# Designing a minibinder against an Opisthorchiidae MD-2-related protein

The target was an MD-2-related lipid-recognition domain-containing protein from Opisthorchiidae.

Target sequence: MQYFKLFTCGLLLCLSLVTDSLNYRDCGSRDVSVMTLRISSCNNEPCLLVRGKTVRIEIEFLALNNVDAEISEIRGSSGHGPPVLQFPEGGICAHLTPPCPIEKRKFYALIYRPKVNEKSTPGPQTVRFELVYRDGAKFMCIEIPVRVA

Starting binder: NERKRIIRRMLEILKKIREEVVKMLKEVAKMLKSNSENKEELERIMDILIVMYQAIRKMEEALQELL

Predicted complex (target, then binder):
Amino acid sequence: MQYFKLFTCGLLLCLSLVTDSLNYRDCGSRDVSVMTLRISSCNNEPCLLVRGKTVRIEIEFLALNNVDAEISEIRGSSGHGPPVLQFPEGGICAHLTPPCPIEKRKFYALIYRPKVNEKSTPGPQTVRFELVYRDGAKFMCIEIPVRVA
Amino acid sequence: NERKRIIRRMLEILKKIREEVVKMLKEVAKMLKSNSENKEELERIMDILIVMYQAIRKMEEALQELL
Repeated sequence: MQYFKLFTCGLLLCLSLVTDSLNYRDCGSRDVSVMTLRISSCNNEPCLLVRGKTVRIEIEFLALNNVDAEISEIRGSSGHGPPVLQFPEGGICAHLTPPCPIEKRKFYALIYRPKVNEKSTPGPQTVRFELVYRDGAKFMCIEIPVRVA
Repeated sequence: NERKRIIRRMLEILKKIREEVVKMLKEVAKMLKSNSENKEELERIMDILIVMYQAIRKMEEALQELL
């Protein structure tokens, strides 16, 4: 009887489809499973990112382990050269809903509002959203193709 | 051409299943917050759903490599 109630509740939530997630590739996330990626103003893939414009990025994930994000100093990581999107300075807890600590089997949303870098090369590019622990291990890593305008 | 059409159809089906699994994960997570009566059973169900999610992602990745 409880399993029937569980499946019924899941069905009702499925009927409330309002927004689609972008297609992303996992590039080594360890303690989280990313569930959705949404970027404001992205109607078609690859997303069009306009230099100088602010976009809202929402990453929804499920925590696979308990993580003390403040002690671990999880930070955004940029690759070589000027990044297309700049991650905010500081830890992830200021951008996390619900707030830290990160508890196993709970869902969290990470929300950023970066500006597209004015110095980005226009054309097709890959954007990587990478969060690393203090020691460089990957907490979260996802990539998407974009077009910079 | 015909092969890639089948692969794309498989990817669309897997995407829909993945989205349903995420919805079920969210529903179980809500039950864990409000219902301690069956906590251990709900946690087991959630762990199964996580395995399902990860398997679907791996299947999607493998199919993308064939395109």

All structures and outcomes here were computed predictions, not laboratory measurements.

## Candidate 1

A29V gave a far poorer predicted binder than the starting design. Binder Ala29, in helix 1, had rested against target Phe107, but with valine no reliable pose emerged. The branched side chain may have been too bulky for that spot.

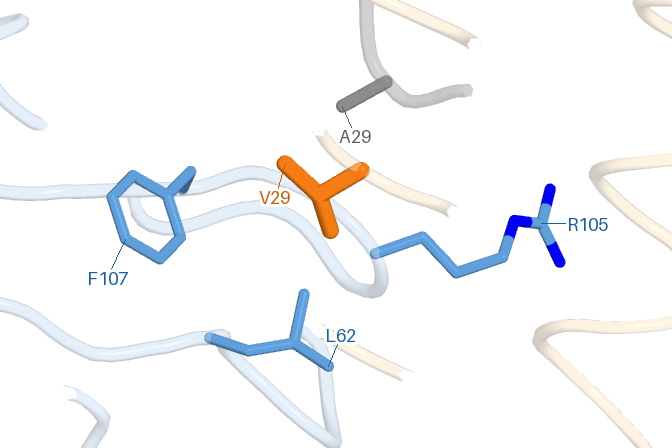
A29V with target Leu62, Arg105 and Phe107, showing the old side chain in gray, the new one in orange and target residues in blue. Here and below, any dashes link polar atoms that lie close in one sampled model; the text follows the consensus of the predictions, so the two can differ.

## Candidate 2

R57V was expected to reduce affinity. Arg57, in the binder's helix 2, had lain against target Tyr24 and hydrogen-bonded to its side chain and backbone. Valine, short and nonpolar, kept no lasting contact, and the binder shifted.

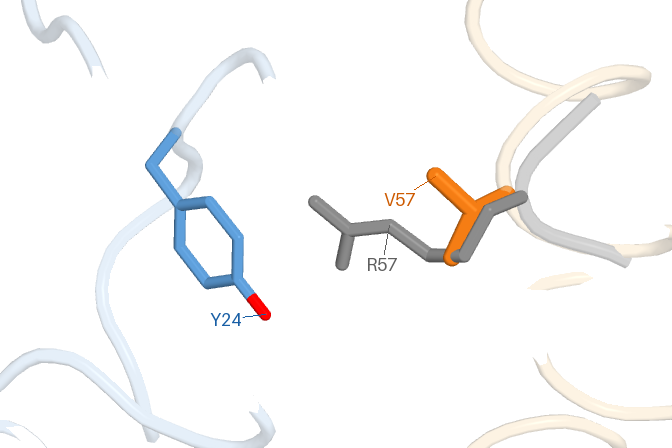
R57V with target Tyr24.

## Candidate 3

E19K outperformed in silico and became the running best. Binder Glu19, in helix 1, had made no stable contact, whereas lysine grazed target Asp20. Reversing the charge near this acidic residue plausibly helped. Binder Tyr53 also gained contact with target Ser33.

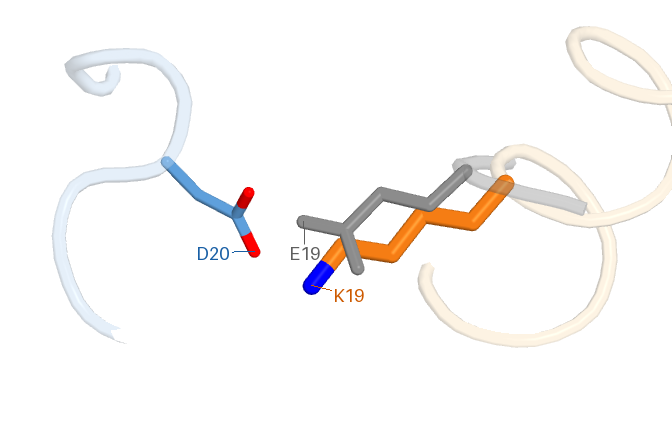
E19K with target Asp20.

## Candidate 4

With Y53L, predicted affinity was much lower. Tyr53, in the binder's helix 2, had packed against target Ser33 and Met35 and hydrogen-bonded to the Val34 backbone. Leucine only brushed Ser33 and Met35, suggesting too little reach for this strand. The binder moved, and its Glu43 lost a salt bridge to target Arg105.

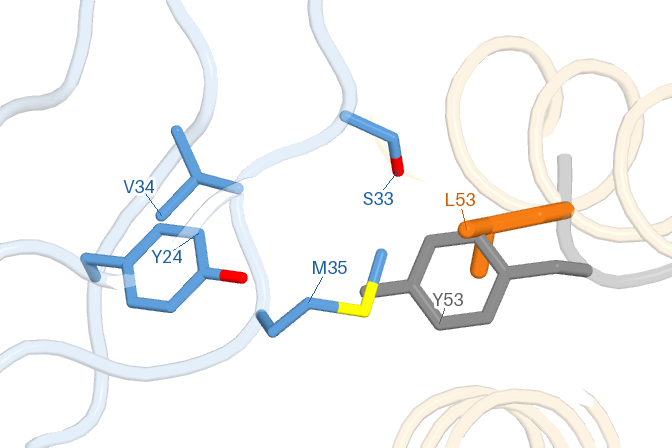
Y53L with target Tyr24, Ser33, Val34 and Met35.

## Candidate 5

E43A/R57A underperformed by a wide margin in silico. In the binder's helix 2, Ala43 still touched target Arg105 but could not form glutamate's salt bridge, while Ala57 lost hold of target Tyr24. Two polar anchors disappeared together, so their separate costs were unclear.

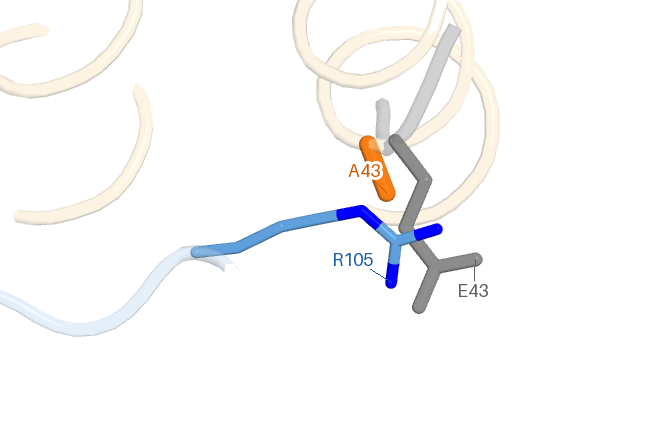
E43A with target Arg105.

## Candidate 6

K26Y/E61K was expected to reduce affinity sharply. Binder Lys26, in helix 1, had paired with target Glu60 and packed against Phe107. In a shifted pose, tyrosine touched target Phe107 and Leu17 but offered no charge to Glu60. Binder position 61 only skimmed target Asp26 before and after, making the lost salt bridge the likelier, though unproven, cause.

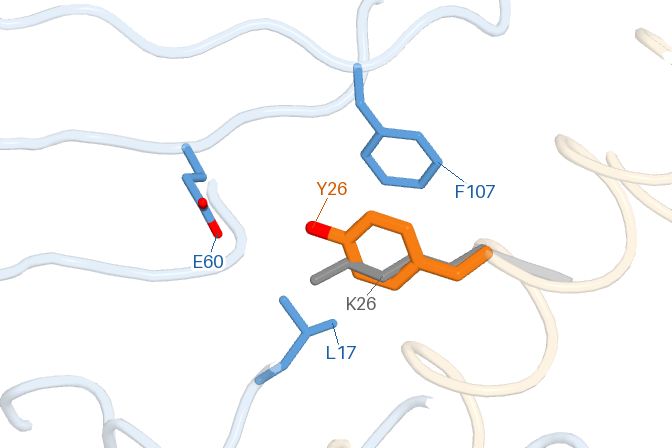
K26Y with target Leu17, Glu60 and Phe107, the old binder superimposed on the new pose.

## Candidate 7

L25M/K26V was a poorer predicted binder. In helix 1, binder Leu25 had touched target Leu62 and Phe107; methionine kept only Leu62. Binder Val26 lay against target Met35 and Phe107 but could not pair with Glu60. The pose changed, and new helix 2 contacts with target Lys104 apparently did not compensate.

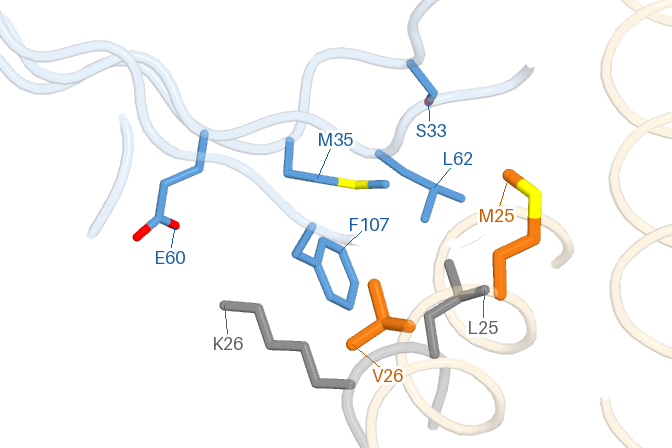
L25M/K26V with target Ser33, Met35, Glu60, Leu62 and Phe107.

## Candidate 8

M46W left predicted affinity essentially unchanged, and the running best stood. Like methionine, tryptophan at this helix 2 position packed against target Leu62 and Arg105. Binder Leu32 and Glu61 gained contacts, but Leu25 lost its packing and Lys26 its salt bridge, so gains and losses may have cancelled.

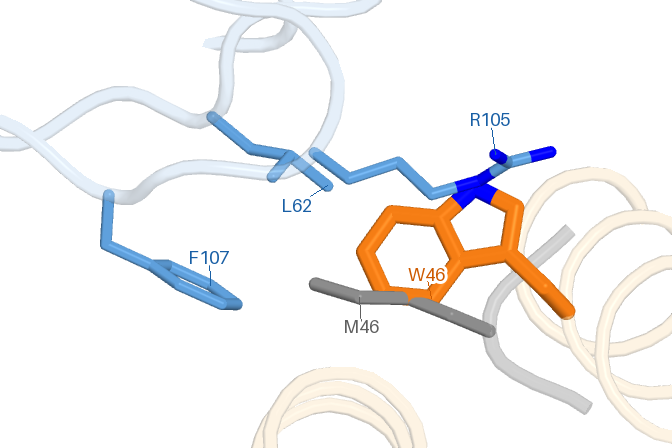
M46W with target Leu62, Arg105 and Phe107.

## Candidate 9

For M46Y/Y53W, predicted affinity was far lower. Binder Tyr46 kept methionine's contacts and added a hydrogen bond to the target's Arg105 backbone. Binder Trp53 covered target Ser33, Val34 and Met35 but lacked tyrosine's backbone hydrogen bond. The two larger side chains may have displaced helix 1, where binder Leu25 lost target Leu62 and binder Ala29 lost target Phe107.

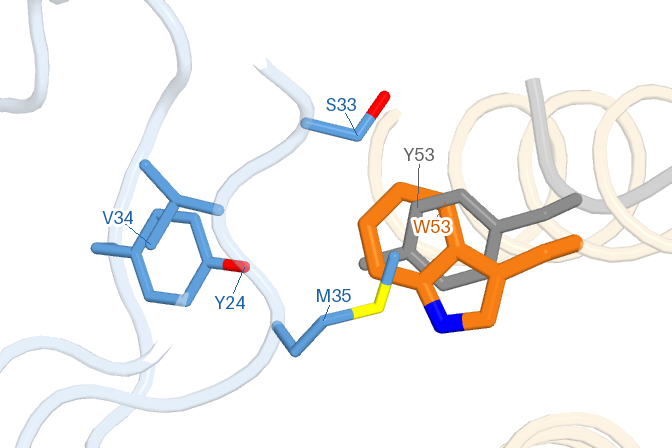
Y53W with target Tyr24, Ser33, Val34 and Met35.

## Candidate 10

E43A/R57L made a much poorer predicted binder. Binder Leu57 preserved packing against target Tyr24 without arginine's hydrogen bonds, and binder Ala43 again lacked the salt bridge to target Arg105. Nonpolar contact seemed unable to replace this pair of polar interactions.

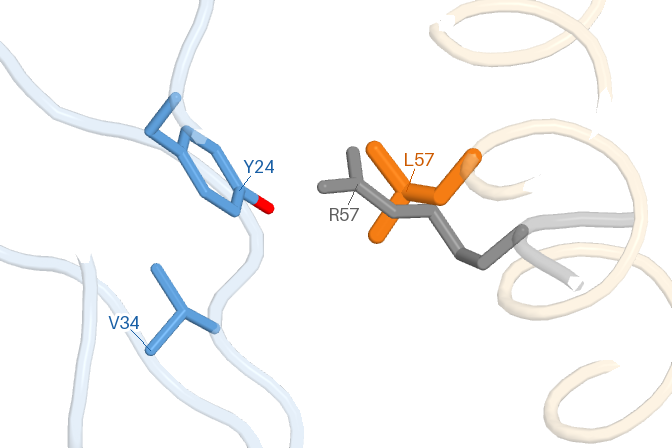
R57L with target Tyr24 and Val34.

## Candidate 11

V22I/M46F was expected to enhance affinity, and both edits joined E19K in the running best. Binder Ile22, in helix 1, packed against target Met35 as valine had. Binder Phe46 retained target Leu62 and Arg105 and also reached Phe107. Its nonpolar ring plausibly suited that largely hydrophobic patch, although neither edit was tested alone.

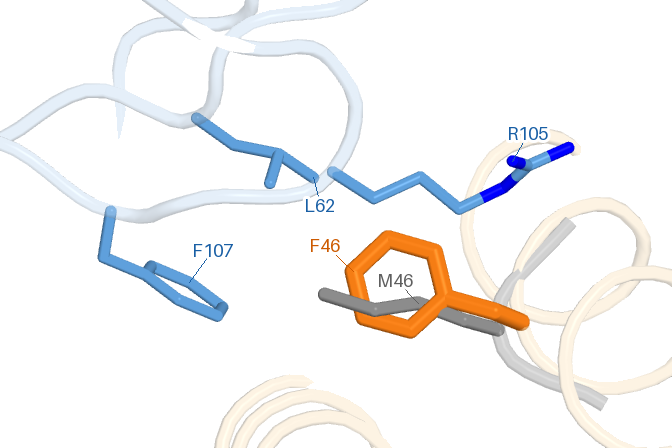
M46F with target Leu62, Arg105 and Phe107.

## Candidate 12

E43N/F46Y greatly underperformed the running best in silico. Binder Asn43 made a hydrogen bond to target Arg105 in place of the salt bridge. Binder Tyr46 bonded to the target's Arg105 backbone but left Leu62. The pose shifted and binder Leu25, Ala29 and Ile50 each lost a hydrophobic contact, probably outweighing the new bonds.

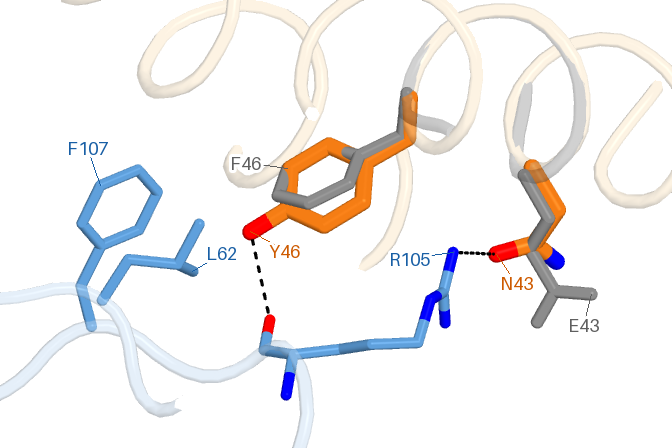
E43N/F46Y with target Leu62, Arg105 and Phe107, the old binder superimposed on the new pose.

## Candidate 13

Predicted affinity was lower with K19R/F46Y. Binder Lys19 by now formed a salt bridge with target Asp20, which arginine preserved. Binder Tyr46 kept target Leu62 and Arg105 but lost Phe107. This pointed toward the added hydroxyl as the liability, without isolating it.

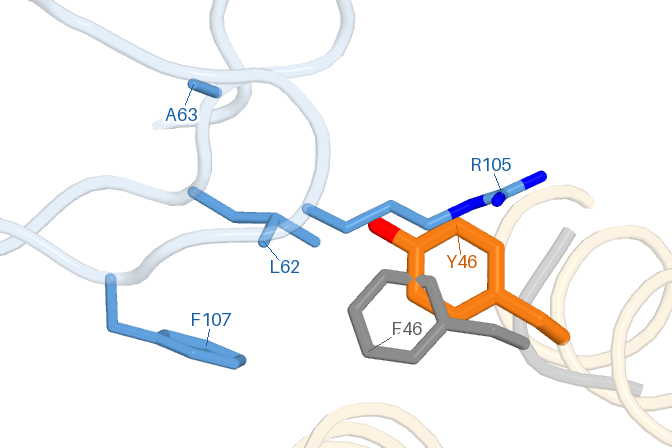
F46Y with target Leu62, Ala63, Arg105 and Phe107.

## Candidate 14

D47Y underperformed in silico. Binder Asp47, in helix 2, had joined Glu43 in pairing with target Arg105, whereas tyrosine found no stable partner. Binder Phe46 also lost target Phe107. A negative charge appeared more useful here than a ring.

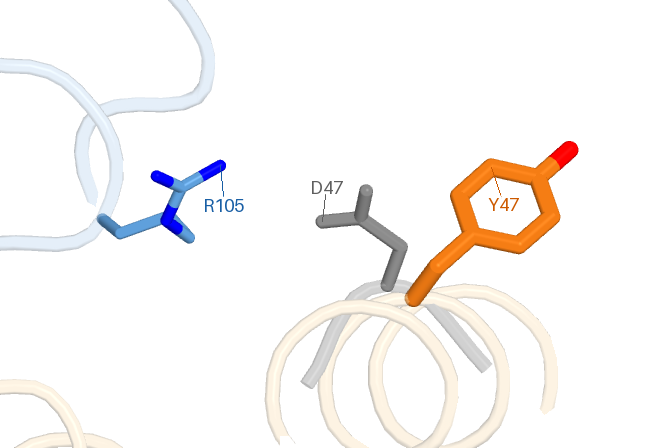
D47Y with target Arg105.

## Candidate 15

Y53F/Q64R was a better predicted binder, and both edits were carried forward. Binder Phe53 gave up the hydrogen bond to the target's Val34 backbone but packed against Val34 and Met35, so the hydroxyl seemed dispensable. Near the end of helix 2, binder Gln64 had made no lasting contact; the longer arginine touched and hydrogen-bonded to target Asn23. Binder Lys15 also gained a salt bridge to target Asp20. Either edit could have supplied the gain.

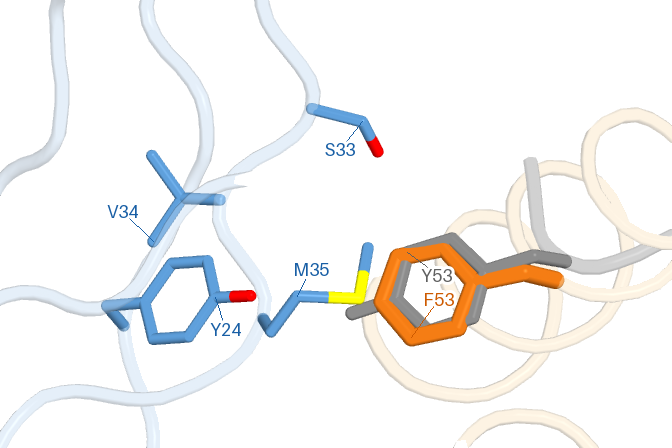
Y53F with target Tyr24, Ser33, Val34 and Met35.

## Candidate 16

F46Q/F53R performed about as well as the running best in silico and was not kept. Binder Gln46 traded packing on target Leu62 and Phe107 for hydrogen bonds to Arg105. Binder Arg53 still lay against target Met35 and bonded to Tyr24 and the Val34 and Met35 backbone, while binder Arg57 lost its bonds to target Tyr24. The new polar contacts apparently balanced the losses.

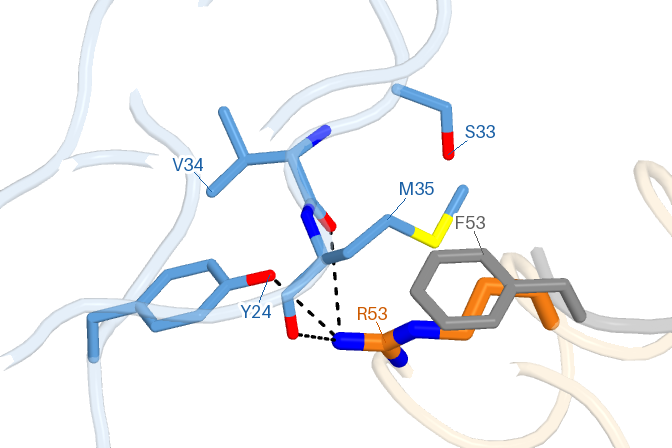
F53R with target Tyr24, Ser33, Val34 and Met35.

## Candidate 17

I22L/F53L was expected to reduce affinity greatly. Binder Leu22 still met target Met35, but Leu53 left target Val34 and Met35 and only grazed Ser33 and Leu62. The binder shifted, breaking the salt bridges of its Lys15 and Lys26. As in candidate 4, leucine seemed too short at position 53.

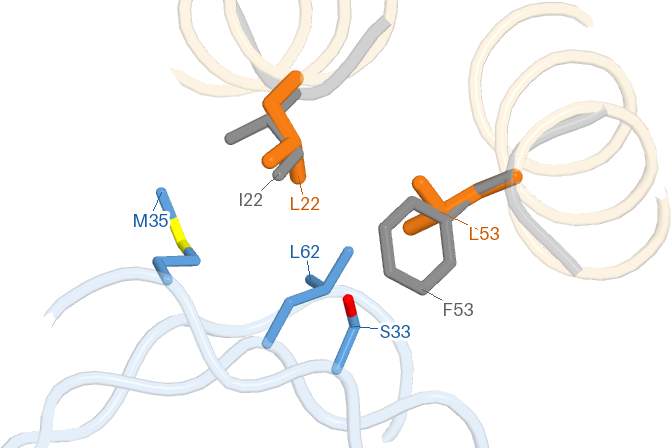
I22L/F53L with target Ser33, Met35 and Leu62, the old binder superimposed on the new pose.

## Candidate 18

L25K/R64K was a far poorer predicted binder. Binder Leu25 had packed against target Leu62 and Phe107, and binder Arg64 had bonded to target Asn23. With both lysines, no dependable pose remained to inspect. Placing a charge against the hydrophobic patch was a plausible cause, though the edits were not separated.

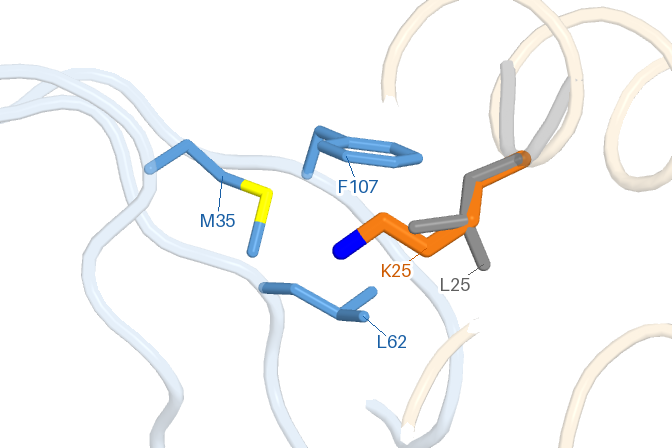
L25K with target Met35, Leu62 and Phe107, the variant superimposed on the earlier design's pose.

## The final design

Candidate 15, carrying E19K/V22I/M46F/Y53F/Q64R, was the best overall. It had a confidently modelled interface and was a far better predicted binder than the start.

Final binder: NERKRIIRRMLEILKKIRKEVIKMLKEVAKMLKSNSENKEELERIFDILIVMFQAIRKMEEALRELL

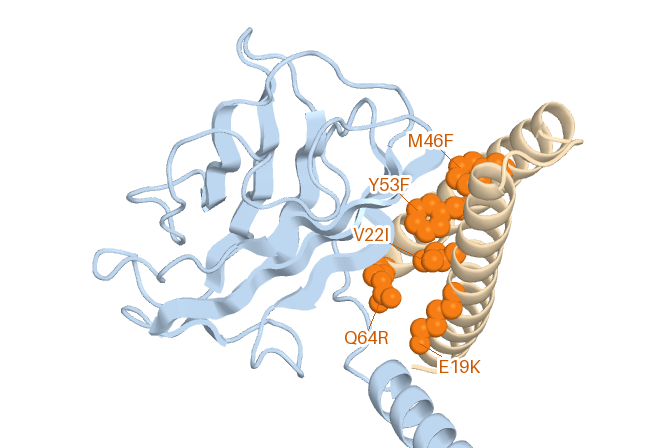
The final complex, with the target pale blue, the binder pale orange and side chains that differ from the start as orange spheres.

## What the predictions favored

The predictions favored a hydrophobic center. Binder Leu25, a small Ala29, Phe46 and Ile50 covered the patch formed by target Leu62, Leu64 and Phe107, while binder Ile22 and Phe53 met the strand carrying target Val34 and Met35. Position 53 appeared to need reach: phenylalanine and tyrosine served, and arginine was tolerated alongside Gln46.

Around this center, they favored complementary charges: binder Glu43 and Asp47 for target Arg105, binder Lys26 for target Glu60, and binder Lys15 and Lys19 for target Asp20. Binder Arg57 and Arg64 supplied long hydrogen-bond donors for target Tyr24 and Asn23.

The edits to avoid, on these predictions, were valine at binder positions 29 or 57, leucine at 53 and tyrosine at 47. Tyrosine at 46, lysine at 25 and loss of charge at 26 or 43 also looked unfavorable, though each was seen only alongside another edit.